# Substitutions in a minibinder against a Triatoma infestans salivary protein

The starting design was a 72-residue minibinder that laid two helices across a loop-rich patch of its target, a salivary secreted protein from Triatoma infestans. All structures and binding effects here are a model's informed guesses, computed rather than measured.

Target sequence: MDAMFKNIWTINAFFLAMAIHMVNVIHIQTATPYCLQHYTYDLYLGQEPTFNKTHDVFTSKEKFERHVTWKFVKVQGSAKDYKVINDFENHLLAIDKFETNQNEAKVITRAPDADDDSNIWTIDVEPSHAFLINKFSGQYLYAPNNGAHNLAFTRPLAPVNQSLFKWQVIDCSS

Starting design: MKRRPGESEEELARRERRVREVEELGIEIYEQAKREAREEIARRPGLLDPQQVEAEYRAKAYDIVRARLRRI

Predicted complex (target, then binder):
Amino acid sequence: MDAMFKNIWTINAFFLAMAIHMVNVIHIQTATPYCLQHYTYDLYLGQEPTFNKTHDVFTSKEKFERHVTWKFVKVQGSAKDYKVINDFENHLLAIDKFETNQNEAKVITRAPDADDDSNIWTIDVEPSHAFLINKFSGQYLYAPNNGAHNLAFTRPLAPVNQSLFKWQVIDCSS
Amino acid sequence: MKRRPGESEEELARRERRVREVEELGIEIYEQAKREAREEIARRPGLLDPQQVEAEYRAKAYDIVRARLRRI
């Protein structure tokens, strides 16, 4: 008589455990402004707070400002690919194809004027961090050190010091 | 841009223009900082870490633009 009742309890606990597990994975929402905090350093990804065709991208101690907040727009038909848009001028996070090689690419923001993969990022979200991978170069967003105002780059994922390639996608709605 | 208490639409529009002017002037501020970094590196070849000098001048340009935006 109690076997059916115990099975119902076990099935409900299983679904609850699955729901709890799924809540631990960040869900990127289109309209939410996010900050990209470096996993190791207390620094945020930002652009020059200016109007320009392109901008340098660097690490910053500031957060909640337009030039250090980003929105993610999923690429239609993709599970993990996004355009990453800076709130300051709605420019796209990209690599500079003219300063790119197999070892490193400079990161910029630029106006959305041409369709190419240099402004598309695959975002691999884990429970504690995310990787941002440029679709054109196949390289990972990377901060070189703990100094503010240093340029950001992409690089191949290193076999050591992988924390330098890890970011936290933080809701920056204040 | 959010209107301040007592601010007319014309006053808000003027304030928005001032913000845009500072943000557009920022192109020159950052370009000047890049030039000054290059000049400092060139005055003492091999004695300075170029990436550190560039970051220091970038920090100065950042502070100038941010300070001007805050005054608006």
């Amino acid at each position: 008589m109690d076997a059916m009742f115990k099975n119902i309890w076990t099935i409900n606990a299983f679904f609850l455990a699955m729901a709890i597990h799924m809540v631990n994975v960040i869900h990127i929402q289109t309209a939410t402004p996010y900050c990209l905090q470096h996993y190791t350093y207390d620094l945020y990804l930002g652009q020059e707070p200016t109007f320009n065709k392109t901008h340098d991208v660097f690490t910053s101690k500031e957060k909640f400002e337009r030039h250090v907040t980003w929105k993610f727009v999923k690429v239609q038909g993709s599970a993990k690919d996004y355009k990453v848009i800076n709130d300051f001028e709605n420019h796209l996070l990209a690599i500079d194809k003219f300063e790119t090689n197999q070892n490193e690419a400079k990161v910029i923001t630029r106006a959305p004027d041409a369709d190419d993969d240099s402004n598309i990022w695959t975002i691999d979200v884990e429970p504690s961090h995310a990787f941002l991978i440029n679709k054109f170069s196949g390289q990972y967003l990377y901060a070189p050190n703990n100094g503010a105002h240093n340029l950001a780059f992409t690089r191949p994922l290193a076999p050591v010091n992988q924390s330098l390639f890890k970011w936290q996608v933080i809701d920056c709605s204040s | 841009m959010k209107r301040r208490p007592g601010e007319s639409e014309e006053e808000l529009a003027r304030r928005e223009r001032r913000v845009r002017e500072v943000e557009e002037l920022g192109i020159e501020i950052y370009e000047q900082a890049k030039r000054e970094a290059r000049e400092e590196i060139a005055r003492r070849p091999g004695l300075l870490d170029p990436q550190q000098v560039e970051a220091e001048y970038r920090a100065k340009a950042y502070d100038i633009v941010r300070a001007r935006l805050r005054r608006i």

On helix 1, binder residues R20, E23, E24 and I27 gathered around target F51. Binder Y30 lay along target E48, P49 and T50, and binder K34 paired with target E48 and D56. Helix 2 set R58 and Y62 against target F58 and H149, while its R66 and R70 formed salt bridges with target E62. Each trial was made from, and compared with, the best design so far, called the reference.

Trial 1. A59G removed a helix 2 methyl group that rested on target H149. This likely made the binder neither tighter nor looser, and the reference stayed. Glycine only grazed H149, binder A55 met target N150, and binder E24 lost its packing on target F51. The methyl apparently mattered little.

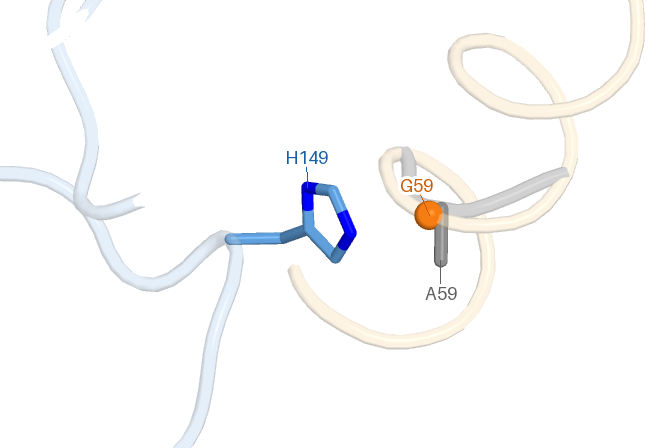
A59G beside target H149, with the old side chain in gray, the new in orange and the target in blue. Dashes in these pictures mark polar contacts in a single prediction; the text counts only contacts that most of the models share.

Trial 2. I27L and Y30F changed helix 1, where the isoleucine touched target F51 and N52 and the tyrosine covered target E48, P49 and T50. The prediction was a probable improvement, and both were kept. L27 touched N52 and made a backbone hydrogen bond to T50, F30 lay on E48 and P49, and binder A55 reached target N150. The pair may have fitted this loop better, though neither substitution could be credited alone.

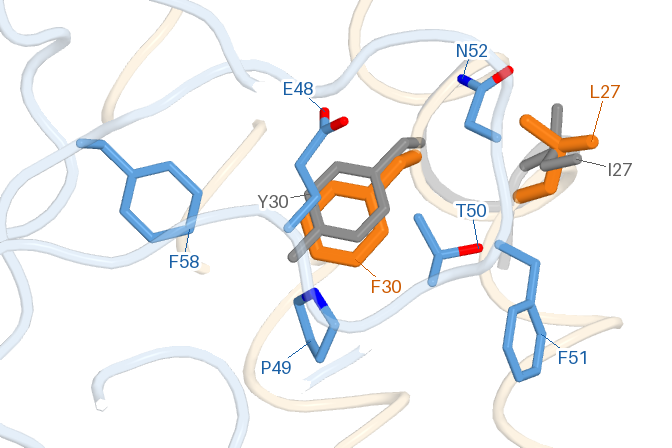
I27L and Y30F with target E48 through N52 and F58.

Trial 3. K34R replaced the helix 1 lysine paired with target E48 and D56, while A59G again trimmed the alanine on target H149. With both made, the binder was expected to grip more tightly, and it became the reference. R34 kept both salt bridges, and G59 skimmed H149. Since A59G alone had been neutral, arginine was the likelier contributor, perhaps because its broad charged group spanned the acids better.

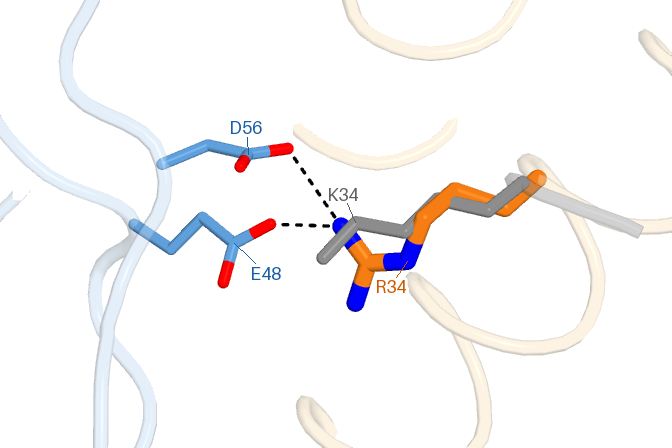
K34R with target E48 and D56.

Trial 4. R66V replaced a helix 2 arginine that formed salt bridges with target E62 and E65 and leaned on target H67. On this prediction, binding would be stronger, so valine was carried forward. It made only glancing contact with E62 and H67, but binder R70 gained a salt bridge to E65. One arginine may have served this acidic patch better than two competing ones.

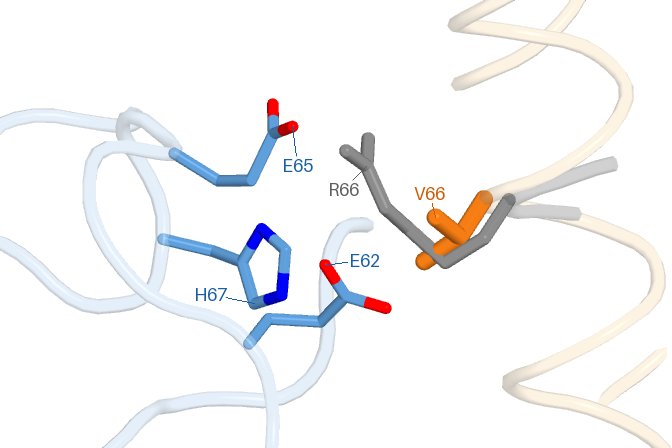
Binder R66V with target E62, E65 and H67.

Trial 5. R70Y put an aromatic ring in place of the helix 2 arginine now bridging target E62 and E65. It likely made the binder far looser than the reference and was dropped. The model could not place the variant reliably, but losing the remaining positive charge at those acids was a plausible cause.

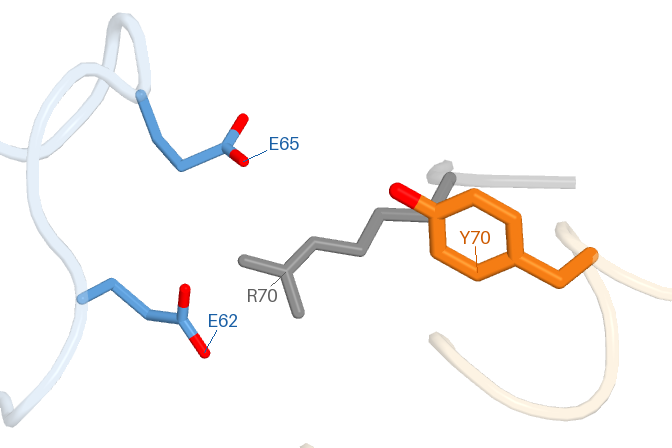
R70Y laid onto the reference pose, with target E62 and E65.

Trial 6. G26S added a small side chain where helix 1 just brushed target T50. The computed result was a probable impairment, and glycine stayed. Serine did settle against T50, so more contact was no guarantee of a better fit. The helix may have needed that clearance to approach the loop.

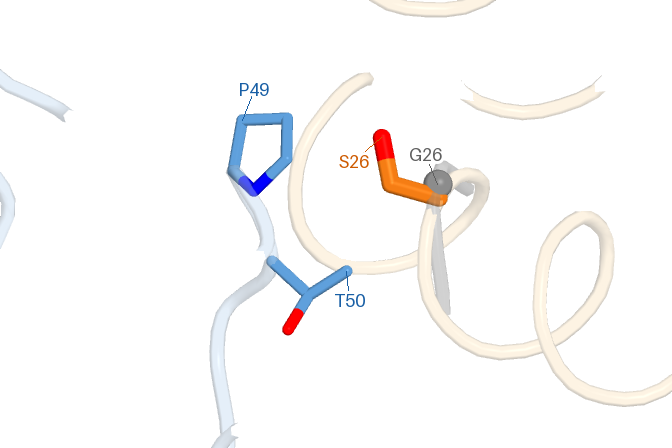
G26S with target P49 and T50.

Trial 7. G26Q enlarged the same glycine near target T50, and F30K replaced the ring covering target E48, P49 and T50. With these made, the binder was predicted to grip far more loosely, and neither was kept. No trustworthy bound arrangement emerged. Crowding at binder position 26, loss of the ring, or both could have been responsible.

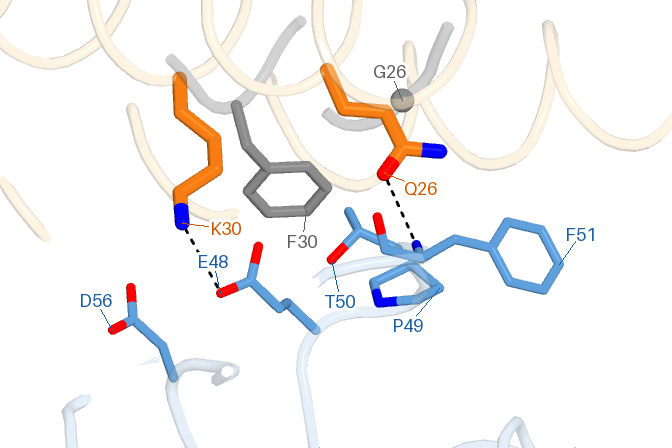
G26Q and F30K with target E48 through F51 and D56.

Trial 8. R58L and Y62H altered the middle of helix 2. The arginine touched target F58, H149 and L151 and hydrogen-bonded to the H149 backbone. The tyrosine nestled among target P49, F58, E62, H67 and H149, hydrogen-bonding to target S60 and H67. By the prediction, binding would be much weaker, and the reference stood. The variant's placement was uncertain, but leucine's side chain cannot hydrogen-bond, and histidine probably lacked tyrosine's reach.

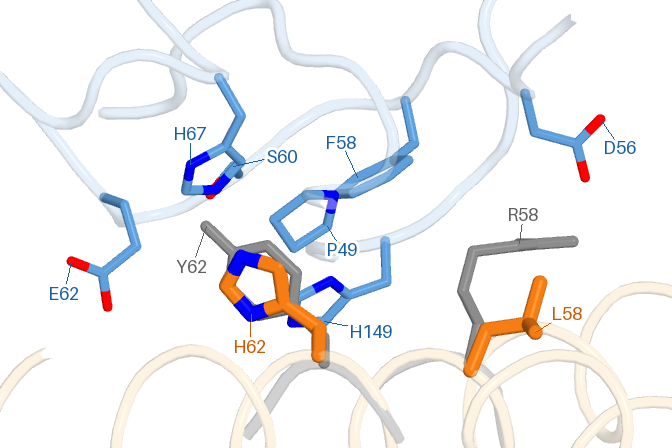
R58L and Y62H with target P49, F58, S60, H67 and H149.

Trial 9. R20S and E24Q changed two helix 1 residues, the first resting on target F51 and the second only skirting it. They likely made a much looser binder and were discarded. Neither new residue held a consistent contact with the target. Uncovering F51 may have been costly, as may removing opposite charges spaced to stabilize the helix.

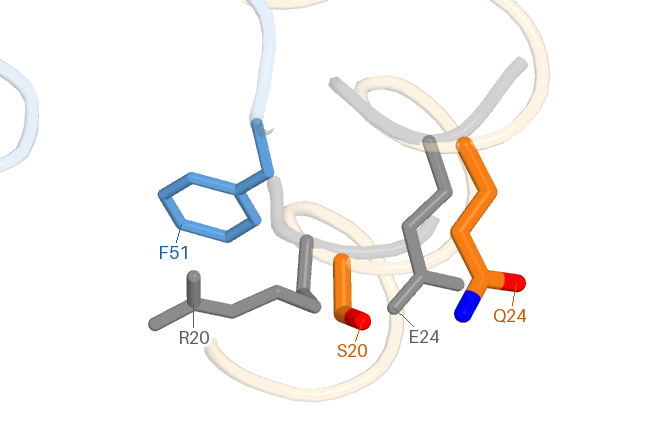
R20S and E24Q with target F51.

Trial 10. E23W replaced a helix 1 glutamate that touched target F51 and F88 and paired with target R66, while Y62T shortened the tyrosine bonded to target S60 and H67. The model indicated a probable large impairment, so neither was adopted. It found no dependable way to seat the binder. Tryptophan may have been too bulky, or threonine too short to fill the tyrosine's place.

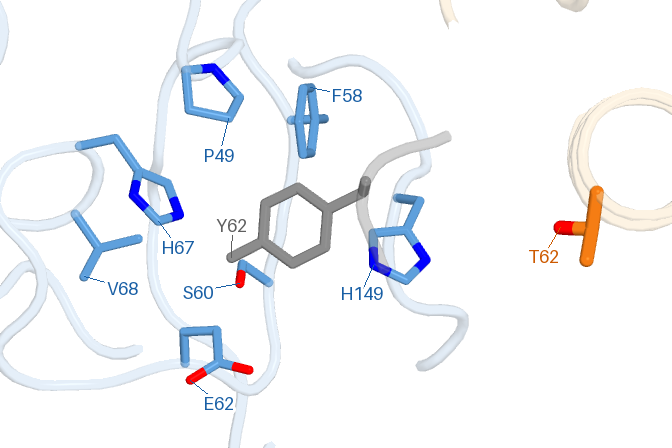
Y62T laid onto the reference pose, with target P49, F58, S60, H67 and H149.

Trial 11. L27I and F30Y restored the starting residues where leucine now touched target N52 and phenylalanine covered target E48, P49 and T50. Once they were made, the expected grip was looser, so L27 and F30 remained. The restored residues touched the same partners, so the contacts did not explain the difference, although it agreed with trial 2.

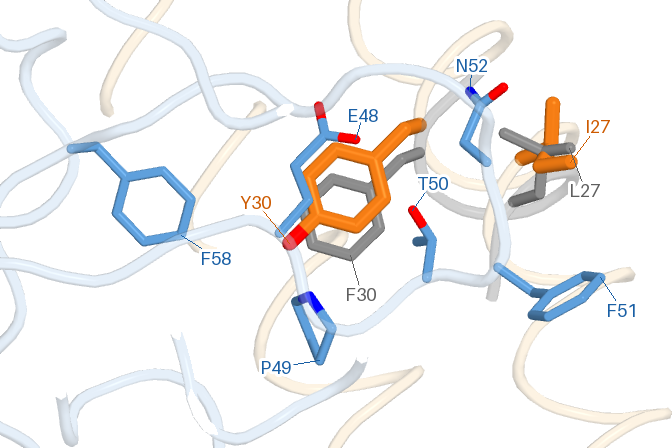
L27I and F30Y with target E48 through N52 and F58.

Trial 12. R58Y exchanged the helix 2 arginine that lay against target F58, H149 and L151 and bonded to the H149 backbone. On this prediction, binding would be far weaker, and arginine was retained. The modelled complex was too uncertain to read. Presumably a rigid ring could not mimic a flexible chain tipped with hydrogen bond donors.

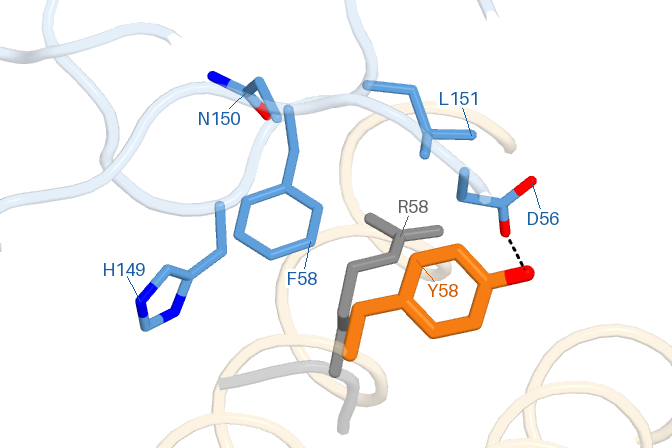
R58Y with target D56, F58, H149, N150 and L151.

Trial 13. A55H enlarged a helix 2 alanine that sat against target N150. This likely loosened binding relative to the reference, which stayed. Histidine touched target H149 and N150 and hydrogen-bonded to the backbone of target A148, but binder R70 lost its salt bridge to target E65. Accommodating the ring may have shifted the helix at the expense of its far end.

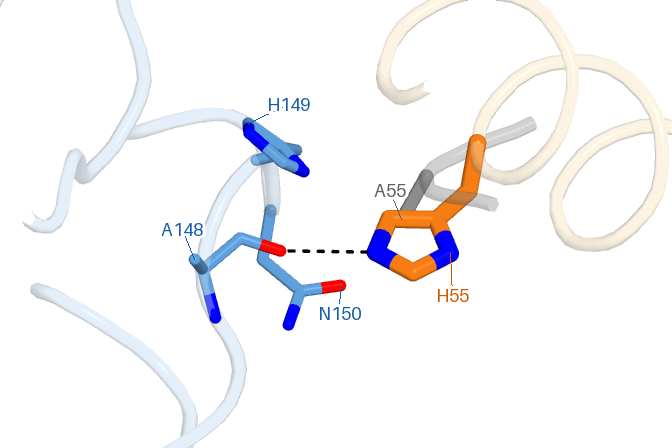
A55H with target A148, H149 and N150.

Trial 14. F30R replaced the helix 1 ring on target E48, P49 and T50, and Q51N shortened a helix 2 residue at the fringe of target N150 and F153. The forecast was a probable severe impairment, and both were set aside. No reliable binding position was found. As in trial 7, trading the ring for a positive charge was a suspect, but neither trial isolated that change.

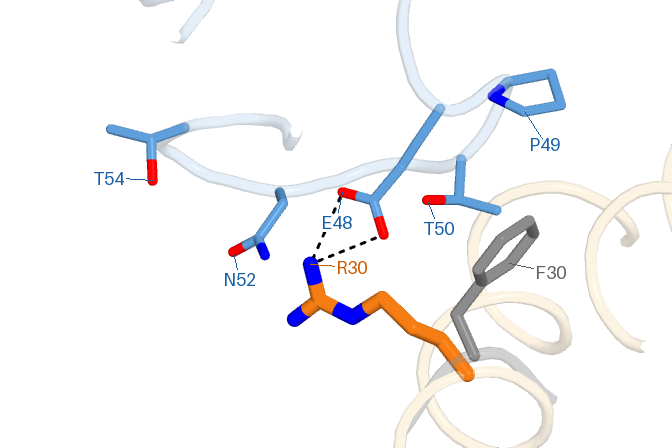
F30R with target E48, P49, T50, N52 and T54.

Trial 15. E23G removed the helix 1 side chain that touched target F51 and F88 and formed a salt bridge with target R66. With it gone, the binder was predicted to grip more tightly and became the reference. G23 made a backbone-to-backbone hydrogen bond with F51, binder V19 reached F88, and binder L69 met target P49. Glycine probably let the helix draw closer, outweighing the lost salt bridge.

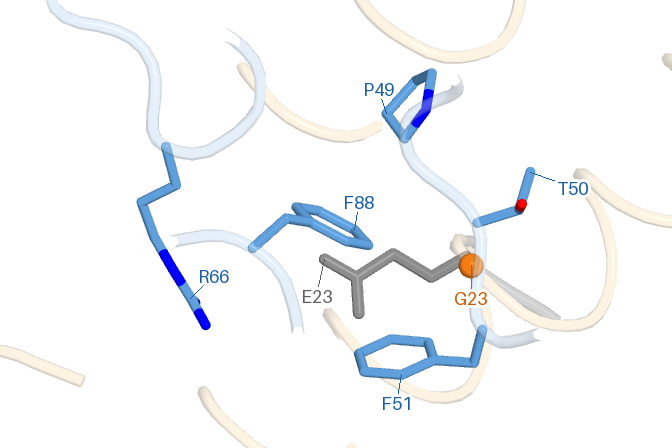
E23G with target P49, T50, F51, R66 and F88.

Trial 16. L27F enlarged the helix 1 leucine on target T50, F51 and N52, while L69A shortened the helix 2 leucine on target P49 and F88. As modelled, binding would be much weaker, so both leucines stayed. F27 kept only N52, and A69 touched target F64. Binder V22 met target F64 and F88, binder V65 left target P49, and binder R18 replaced R70 at target E65. Together these changes suggested that the binder had slid into a poorer position.

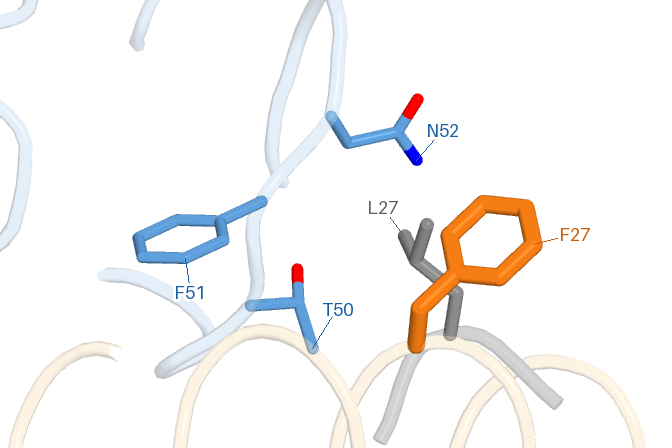
L27F with target T50, F51 and N52.

The best design overall came from trial 15. It carried E23G, I27L, Y30F, K34R, A59G and R66V, had a confidently modelled interface, and was predicted to bind far better than the start.

Final design: MKRRPGESEEELARRERRVREVGELGLEIFEQARREAREEIARRPGLLDPQQVEAEYRGKAYDIVVARLRRI

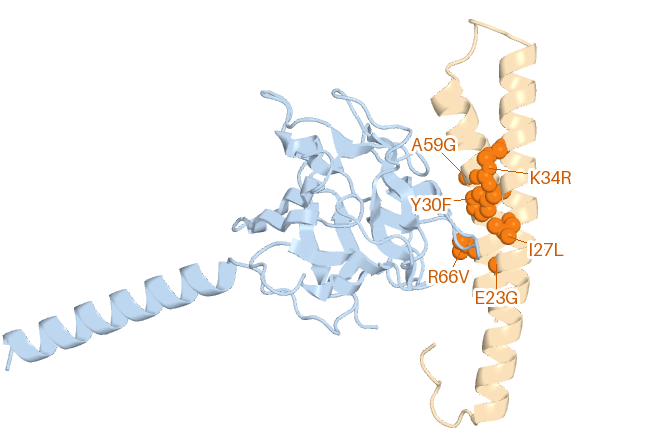
The final complex, with the target in pale blue, the binder in pale orange and side chains that differ from the start as orange spheres.

On helix 1, the predictions favored a close fit to the target loop from E48 to N52. That meant glycine at binder positions 23 and 26, leucine and phenylalanine together at 27 and 30, and probably arginine at 34 for target E48 and D56. They also favored keeping the binder's R20 and E24 pair beside target F51.

On helix 2, they favored arginine at 58 for the target's H149 backbone, a small residue at 55, and arginine at 70 with valine at 66 near target E62 and E65. Binder Y62, bonded to target S60 and H67, and binder L69, against target P49 and F88, also appeared to carry the interface, though each was changed only alongside another residue. The predictions argued against adding bulk where the helices approached the target closely, replacing binder R58 or R70 with tyrosine, and, less certainly, putting a positive charge in place of binder F30.